# Fitting an antibody to a Lipomycetaceae activator domain

A protein rich in charged and polar side chains poses a chemical problem: water already suits it, so a binder must repay each displaced water with a well-placed hydrogen bond, ion pair or packed surface. Our target is the Lipomycetaceae “transcriptional activator of glycolytic enzymes” domain-containing protein, possibly just one domain of it. Every complex here is a model, and every outcome a prediction.

The target: MDRATQSVDRFWEEWTVGINGSPSIEALNATFRASWRSEVAERKFYSQRLVLVRTIQYMVRTRHISHQEAVDELEKRRREENISLSRLCRLLKEEETKRTE

The starting antibody Fv: VH: EVQLQESGPSLVKPSQTLSLTCSVTGDSVTSGDWSWIRKFPGNKLEYMGYITKRGSTYYHPSLKSRISITRDTSKNQHYLQLSSVTTEDTATYYCANYDLEYWGEGTLVTVSA VL: DIVLTQSPATLSVTPGDSVSLSCRASQSIYSYLHWYQQKSHESPRLLIKYATTSESGIPSRFSGSGSGTDFTLSINSVETEDFGMYFCQQSDAPPYTFGGGTKLEIK

Modelled complex:
């Protein structure tokens, strides 16, 4: 996964389409399952970013919007709060936990 | 294994409310998101709407004034109600999960005087 | 609403032929395209999810490809049990929509 990704929309492109000629993360998961992420650091980074995918899917389902609209809302939040993508992931994880309690 | 089964009347008169029940086995109705789909004569499919595990609902805009999707957690069932039906609502009705991986057997509902 | 256009409307083939079914979306739906088979008097059966991922228990002769707006379901060496209707369905944006279907029939 690309560590230079700093925005929700670039992350979503990597996840669904692929970037720089690489397969999408979805395609890697379908073909190789977990084996394409054998290193500890890659698994940890993947796990951190997975909350974005879950949040986007949750927003689509509960707010009745497209995936692109959910991506745009999260990126708008990130820019308005002036936070990194990693910080956004941590905040979203906390919010997810509170929704399930 | 998740299994779904529709039940309800096969004939409904115009202007009445169509009411269908979906019975869920092999999973809890509160653990999934559940949907209704209908297939018109001529093989046209319509995703009518869904209810989430937290109870929020989405309805197709063309049905929004007439449709209700609800659930009863004690009976492990979810329901479709479609009010003010016309002959154009004649279709085979399916219940399914949100992702359409599991489908009921379908029930033909005819709207006729 | 996202319109899915399936072509051809009907495919007439002999068992053993290989075929490709097309689904085109009116806008990008990324990989949120799913393929279903429906035989007479049966419920739809999910074949391929997310454009390329085979559902568990689906014969390997079925495969999906494409992303964005253009998608293909391929059936290698059609078997007699494969005849019926095939639908694509998008889950990118509500209202979720289906294509008009392709009928696969014996020649």
């Amino acid at each position: 996964m690309d560590r230079a990704t700093q925005s929700v929309d670039r992350f979503w492109e990597e996840w669904t389409v692929g970037i720089n000629g690489s397969p999408s993360i979805e395609a890697l998961n379908a073909t190789f399952r977990a084996s394409w992420r054998s290193e500890v650091a890659e698994r940890k980074f993947y796990s951190q970013r997975l909350v974005l995918v879950r949040t986007i899917q949750y927003m689509v389902r509960t707010r009745h919007i497209s995936h692109q609209e959910a991506v745009d809302e999260l990126e708008k939040r990130r820019r308005e709060e002036n936070i990194s993508l990693s910080r956004l992931c941590r905040l979203l994880k906390e919010e997810e936990t509170k929704r399930t309690e | 294994e998740v299994q779904l089964q529709e039940s309800g009347p096969s004939l409904v008169k115009p202007s009445q409310t169509l009411s269908l029940t979906c019975s869920v086995t092999g999973d809890s109705v509160t653990s999934g998101d559940w949907s209704w789909i209908r297939k018109f004569p001529g093989n046209k499919l319509e995703y009518m709407g869904y209810i989430t595990k937290r109870g929020s609902t989405y309805y197709h805009p063309s049905l929004k004034s007439r449709i209700s999707i609800t659930r009863d957690t004690s009976k492990n069932q979810h329901y479709l109600q479609l009010s003010s039906v016309t002959t154009e609502d004649t279709a085979t009705y399916y219940c399914a999960n949100y992702d359409l991986e599991y489908w009921g057997e379908g029930t033909l509902v005819t709207v006729s005087a | 609403d996202i319109v899915l256009t399936q072509s051809p409307a009907t495919l007439s083939v002999t068992p053993g032929d290989s075929v490709s079914l097309s689904c085109r979306a009116s806008q990008s739906i990324y990989s949120y395209l799913h393929w279903y088979q429906q035989k007479s008097h049966e419920s739809p059966r999910l074949l391929i999810k997310y454009a390329t991922t085979s559902e568990s228990g689906i014969p390997s002769r079925f495969s999906g490809s494409g992303s964005g707006t253009d998608f293909t379901l391929s059936i290698n060496s059609v078997e007699t049990e494969d005849f019926g209707m095939y639908f694509c369905q998008q889950s990118d944006a509500p209202p979720y929509t289906f294509g008009g279907g392709t009928k696969l029939e014996i020649k």

H: and L: mark the antibody's heavy and light chains, each numbered sequentially; unprefixed residues belong to the target. Each design builds on the running best, initially the starting Fv.

## Design 1: H:Y58R, H:Y98N

We begin by replacing tyrosines in CDR-H2 and CDR-H3. The starting Fv has no reliable pose, so neither has known contacts.

Computed against the running best, the outcome is negative for binding. The variant also lacks a reliable pose, leaving no contacts to explain why.

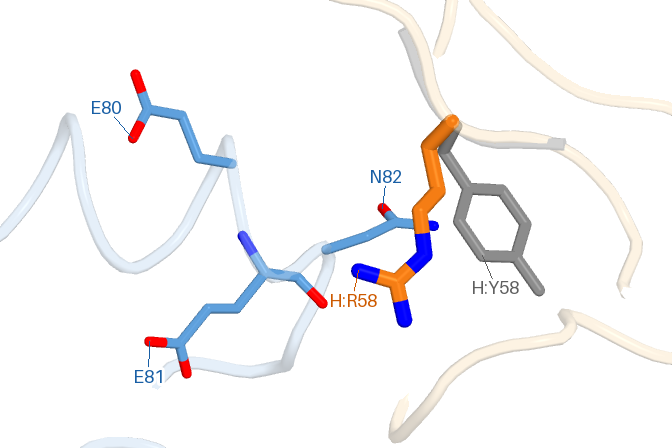
H:Y58R near target E80, E81 and N82, with the old binder laid onto the new pose; old side chain gray, new orange, target blue. In every panel, a dashed line is a polar contact in that particular model; the text counts only contacts that most of the models share.

## Design 2: H:R54K, L:Y32Q, L:D92E

These substitutions fall in CDR-H2, CDR-L1 and CDR-L3, again with no established contacts.

The variant's predicted affinity increases greatly, and it becomes the running best. L:E92 lies against S66 and H67 and hydrogen-bonds to H67 and the Q68 backbone. L:Q32 packs against H67, while H:K54 bonds to the R99 backbone. Glutamate's extra reach may help anchor CDR-L3, though all three substitutions share the credit.

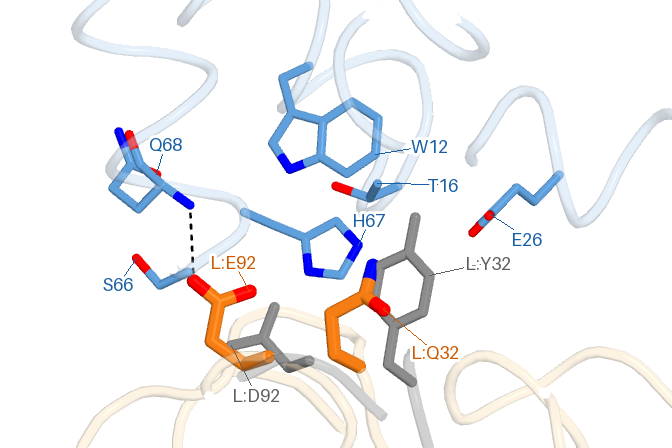
L:D92E and L:Y32Q with target W12, T16, E26, S66, H67 and Q68.

## Design 3: L:Y50N, L:S91Y, L:P94L, L:Y96W

In CDR-L2, L:Y50 rests on E26. In CDR-L3, the L:S91 backbone bonds to H67, L:P94 packs against H64, and L:Y96 grazes V60.

The predicted outcome, relative to the running best, is a large loss, and the pose becomes uncertain. Enlarging three CDR-L3 residues may crowd that loop, but we cannot single one out.

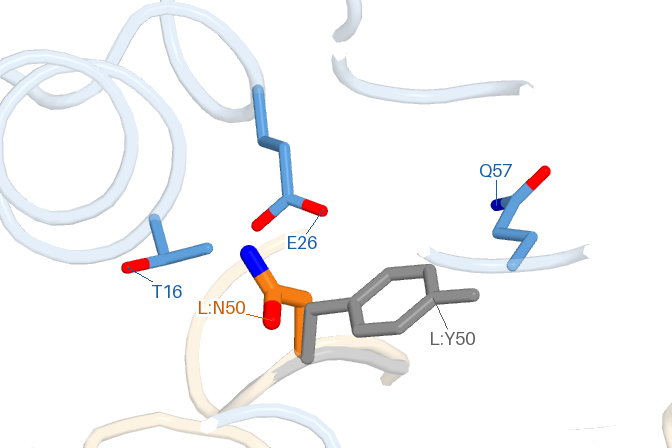
L:Y50N laid onto the earlier pose, with target T16, E26 and Q57.

## Design 4: H:D33A, H:T57S, L:Y50S, L:P94V

H:D33, in CDR-H1, forms a salt bridge with R61, and the H:T57 backbone bonds to H64. L:Y50 and L:P94 meet E26 and H64, respectively.

This variant's modelled binding is far weaker than that of the running best. No dependable pose emerges, plausibly because partners for R61, E26 and H64 all change together.

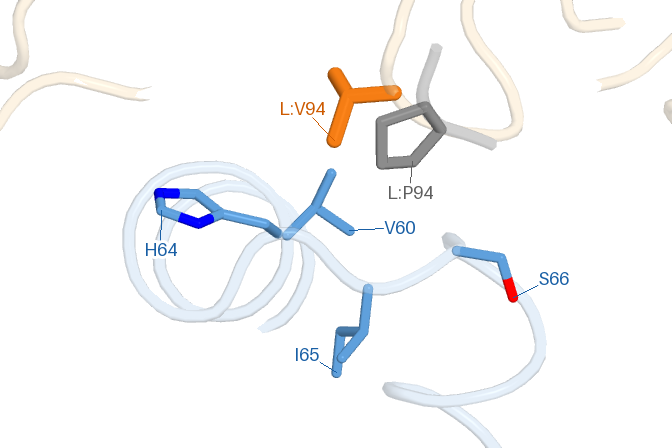
L:P94V laid onto the earlier pose, with target V60, H64, I65 and S66.

## Design 5: H:D33Y, L:T53S

Here we replace the aspartate paired with R61, and a CDR-L2 threonine that brushes E26, A27 and A30.

The change increases predicted affinity, and we carry both substitutions forward. H:Y33 packs against R61, while L:S53 only skims A30. H:Y50 trades its R61 packing for packing and a hydrogen bond with H64, and L:Y30 gains W12; L:Y50 and L:P94 lose their packing. An aromatic face suits arginine's flat, charged end, which may compensate for the lost salt bridge.

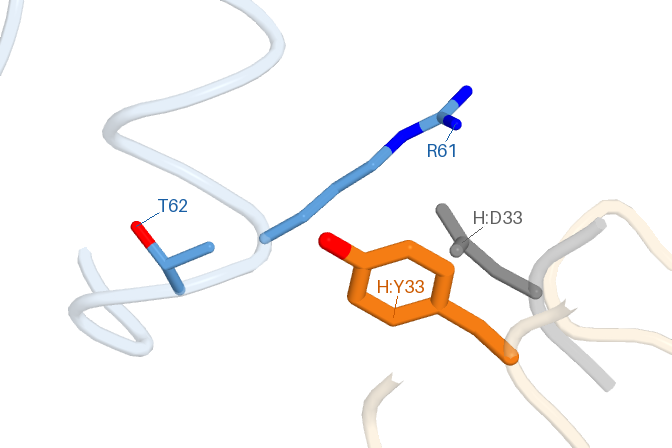
H:D33Y with target R61 and T62.

## Design 6: L:Y30W, L:S31N, L:Y50H, L:S53I

In CDR-L1, L:Y30 covers W12, T16, V17 and Q68, while L:S31 touches T16 and bonds to E26. L:Y50 and L:S53 only graze E26 and A30, respectively.

Predicted binding improves, giving us a new running best. L:W30 packs against W12 and E13. L:N31 keeps serine's contacts and adds a bond to the T16 backbone. L:H50 hydrogen-bonds to E26, L:I53 packs against E26 and A30, and L:P94 regains H64. Together, the substitutions seem to supply donors for the carboxylate and nonpolar cover for the helices around it.

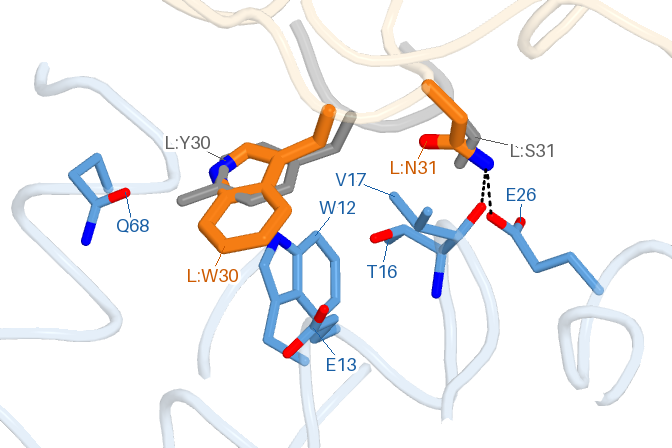
L:Y30W and L:S31N with target W12, E13, T16, V17, E26 and Q68.

## Design 7: H:D99F, L:W30F

H:D99, in CDR-H3, forms a salt bridge with R61, and L:W30 sits on W12 and E13.

Against the running best, the computed result is negative for binding. The pose shifts: H:F99 meets E73 and K76, and L:F30 meets E95, K98 and R99. Removing the ion pair while shrinking the ring may release the antibody from its site.

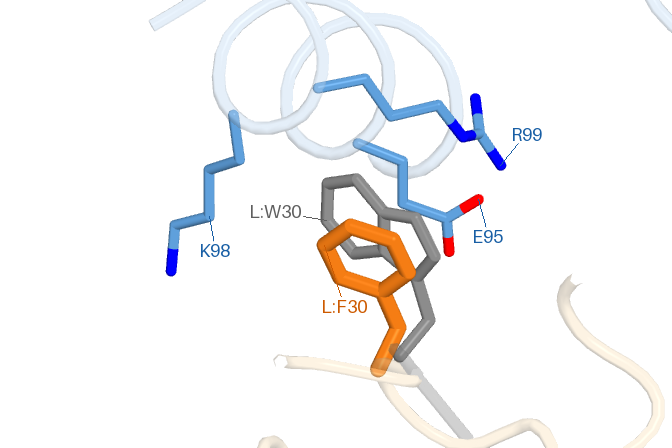
L:W30F with target E95, K98 and R99, the old binder laid onto the new pose.

## Design 8: L:N31R, L:E92D

L:N31 links T16 and E26, while L:E92 bonds to H67 and Q68.

Predicted affinity decreases sharply, and no pose is convincing. Arginine might seem a natural partner for E26, but it may be too long for this spot, just as aspartate may be too short for Q68.

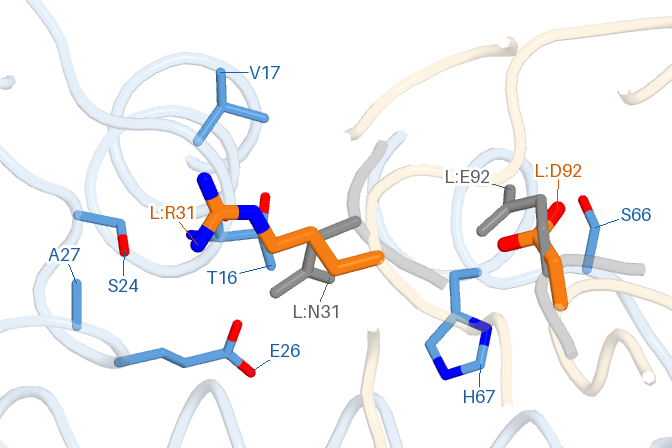
L:E92D and L:N31R with target T16, V17, S24, E26, A27, S66 and H67.

## Design 9: H:Y33N, H:T52I, L:Q32N

H:Y33 packs against R61, H:T52 in CDR-H2 brushes R61 and H64, and L:Q32 rests on H67.

Compared with the running best, the prediction is a heavy loss. In a shifted pose, H:N33 bonds to the G21 backbone, H:I52 meets F32, and L:N32 has no stable partner. H:Y50 loses H64, and the H:D99 salt bridge breaks. The shorter residues may leave R61 and H67 poorly supported.

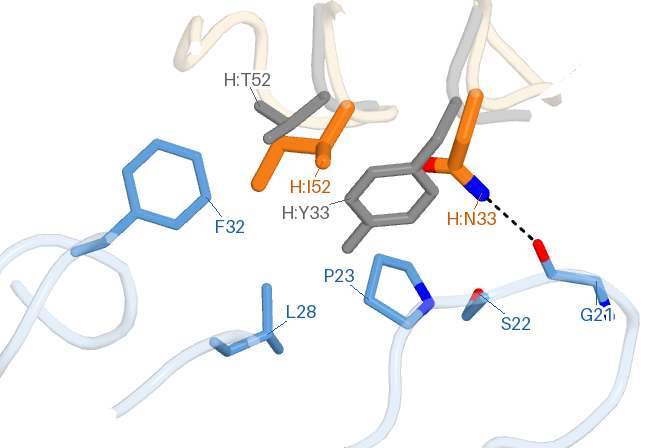
H:Y33N and H:T52I with target G21, S22, P23, L28 and F32, the old binder laid onto the new pose.

## Design 10: H:Y50R, H:D99G

H:Y50, in CDR-H2, packs against R61 and H64 and hydrogen-bonds to H64 and the R61 backbone. H:D99 pairs with R61's charge.

Binding is modelled as much weaker than for the running best, with no settled pose. Adding a positive charge beside R61 while removing its counterion probably creates repulsion.

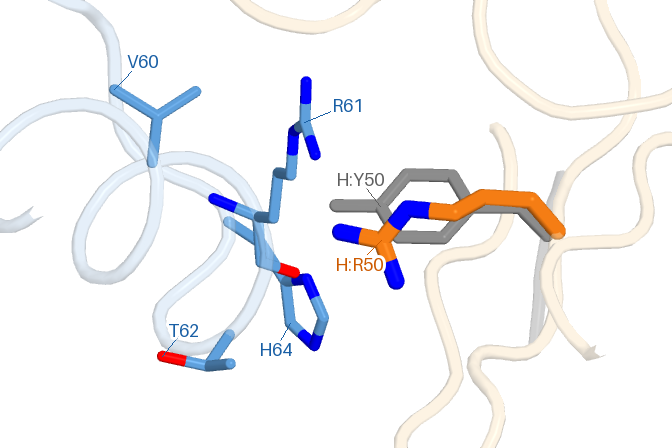
H:Y50R laid onto the earlier pose, with target V60, R61, T62 and H64.

## Design 11: H:Y58R, L:S91F

H:Y58 lies against H64, and the L:S91 backbone bonds to H67.

This pair greatly decreases predicted affinity and leaves the pose unresolved. H:Y58R and an aromatic at L:91 have each appeared in a losing design already, though never alone. Extra charge near R61 and crowding near H67 are both plausible causes.

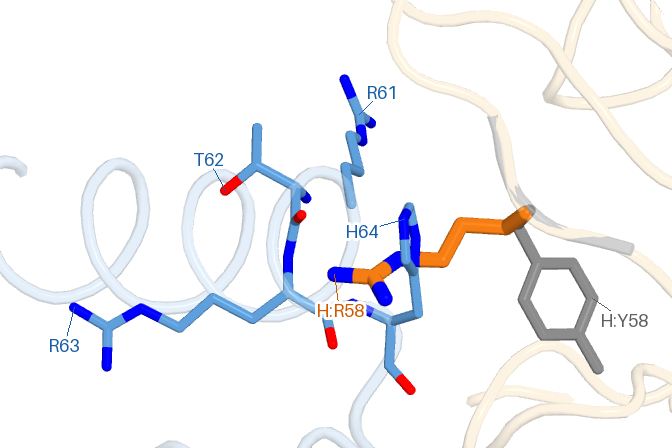
H:Y58R laid onto the earlier pose, with target R61, T62, R63 and H64.

## Design 12: L:W30D, L:Q32S, L:H50K

L:W30 covers W12 and E13, L:Q32 meets H67, and L:H50 bonds to E26.

Predicted binding deteriorates badly, and no trustworthy pose remains. Aspartate would replace aromatic packing with a like charge beside E13, a cost that any attraction between lysine and E26 may fail to cover.

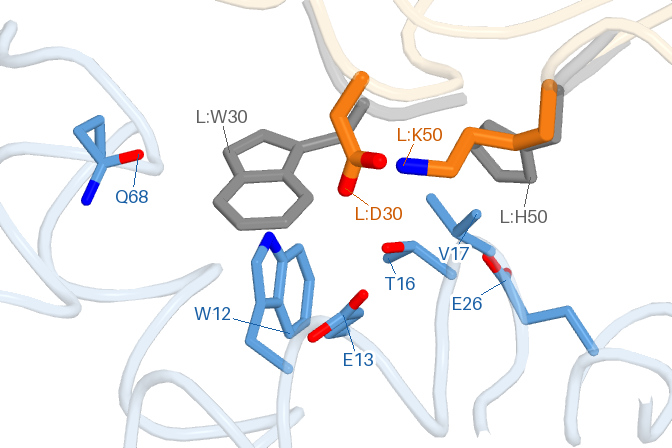
L:W30D and L:H50K laid onto the earlier pose, with target W12, E13, T16, V17, E26 and Q68.

## Design 13: H:S56D, L:N31S, L:E92D

H:S56, in CDR-H2, has no lasting contact. L:N31 engages T16 and E26, and L:E92 engages H67 and Q68.

The computed outcome is unfavorable relative to the running best. H:D56 finds no partner, L:S31 loses the T16 backbone bond, and L:D92 still bonds to H67 but misses Q68. Contacts from H:Y50 and H:T57 to H64, and from L:H50 to E26, also slip. Reach seems to matter. Because the pose survives L:E92D here, L:N31R becomes the likelier disruptor in design 8.

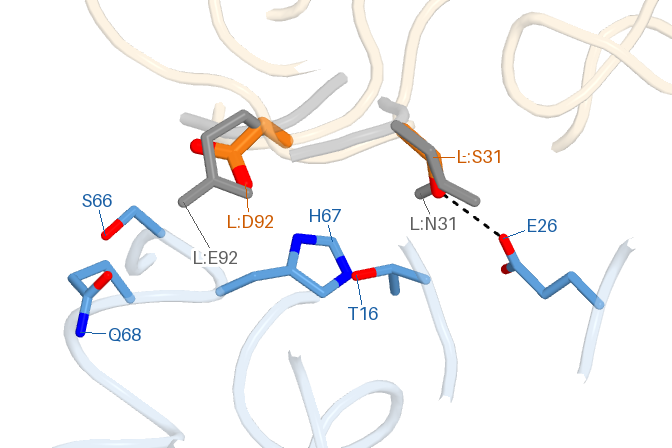
L:E92D and L:N31S with target T16, E26, S66, H67 and Q68.

## Design 14: H:T57A, H:Y58W, H:Y98E, L:H50L

H:T57 bonds to H64 through its backbone, H:Y58 packs against H64, H:Y98 packs against R61, and L:H50 bonds to E26.

The variant's predicted affinity decreases. H:E98 keeps the R61 packing and adds a salt bridge, and H:W58 still meets H64. But H:A57 and L:L50 merely brush their partners, L:I53 leaves E26, and L:S91 loses its H67 bond. The new ion pair apparently cannot repay those losses.

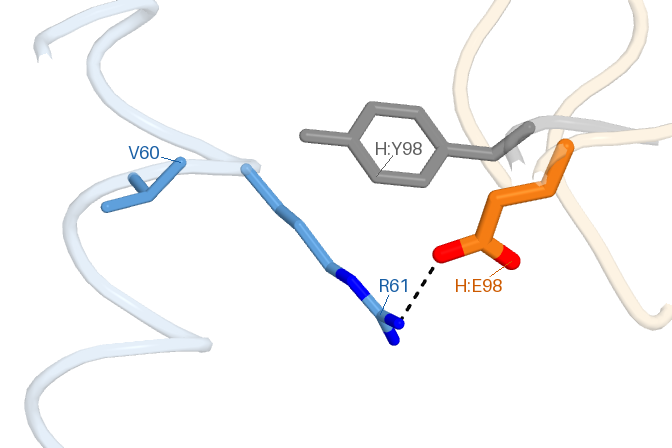
H:Y98E with target V60 and R61.

## Design 15: H:Y98W, H:D99G, L:I53L, L:S91A

H:Y98 and H:D99 both engage R61, L:I53 covers E26 and A30, and L:S91 bonds to H67.

Against the running best, we see a large predicted loss. H:W98 still packs against R61, but H:G99 has no stable contact. L:L53 only skims E26, A27 and A30, and L:A91 grazes H67. The missing salt bridge is a suspect, since every design replacing H:D99 fares worse, though other substitutions always accompany it.

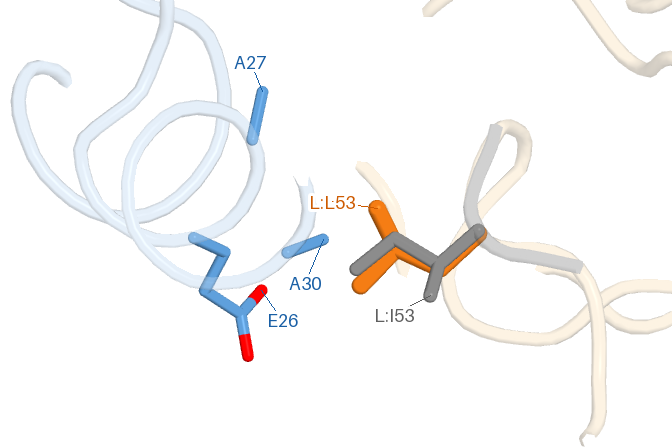
L:I53L with target E26, A27 and A30.

## What this target wants

The overall best is design 6, with a confident modelled interface and far stronger predicted binding than the start. It carries H:D33Y, H:R54K, L:Y30W, L:S31N, L:Y32Q, L:Y50H, L:T53I and L:D92E.

Its sequence: VH: EVQLQESGPSLVKPSQTLSLTCSVTGDSVTSGYWSWIRKFPGNKLEYMGYITKKGSTYYHPSLKSRISITRDTSKNQHYLQLSSVTTEDTATYYCANYDLEYWGEGTLVTVSA VL: DIVLTQSPATLSVTPGDSVSLSCRASQSIWNQLHWYQQKSHESPRLLIKHATISESGIPSRFSGSGSGTDFTLSINSVETEDFGMYFCQQSEAPPYTFGGGTKLEIK

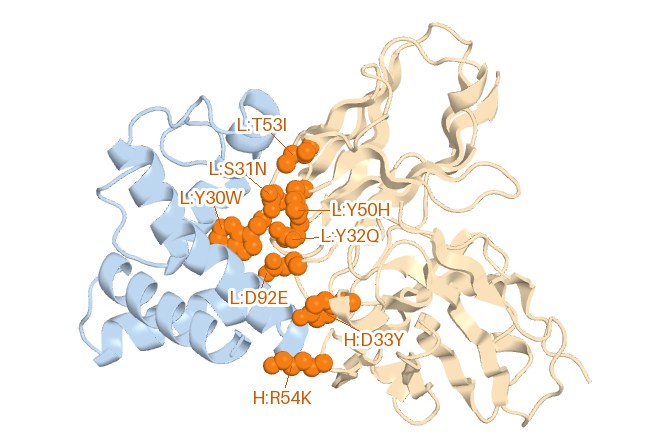
The final complex, target pale blue and binder pale orange, with side chains that differ from the start as orange spheres.

Because substitutions come in groups, each preference is an inference. Around R61, the predictions favor tyrosines at H:33, H:50 and H:98, with aspartate at H:99 as the counterion. H64 is held by H:Y50, H:Y58, L:P94 and the H:T57 backbone. For H67 and Q68, they favor the reach of L:Q32 and L:E92, beside a small serine at L:91.

On the neighboring helices, they favor tryptophan at L:30 against W12 and E13, compact hydrogen-bond donors at L:31 and L:50 for E26, and isoleucine at L:53 over A30.

They disfavor added positive charge near R61, loss of H:D99, an acid at L:30, long cations at L:31 or L:50, and extra bulk in CDR-L3.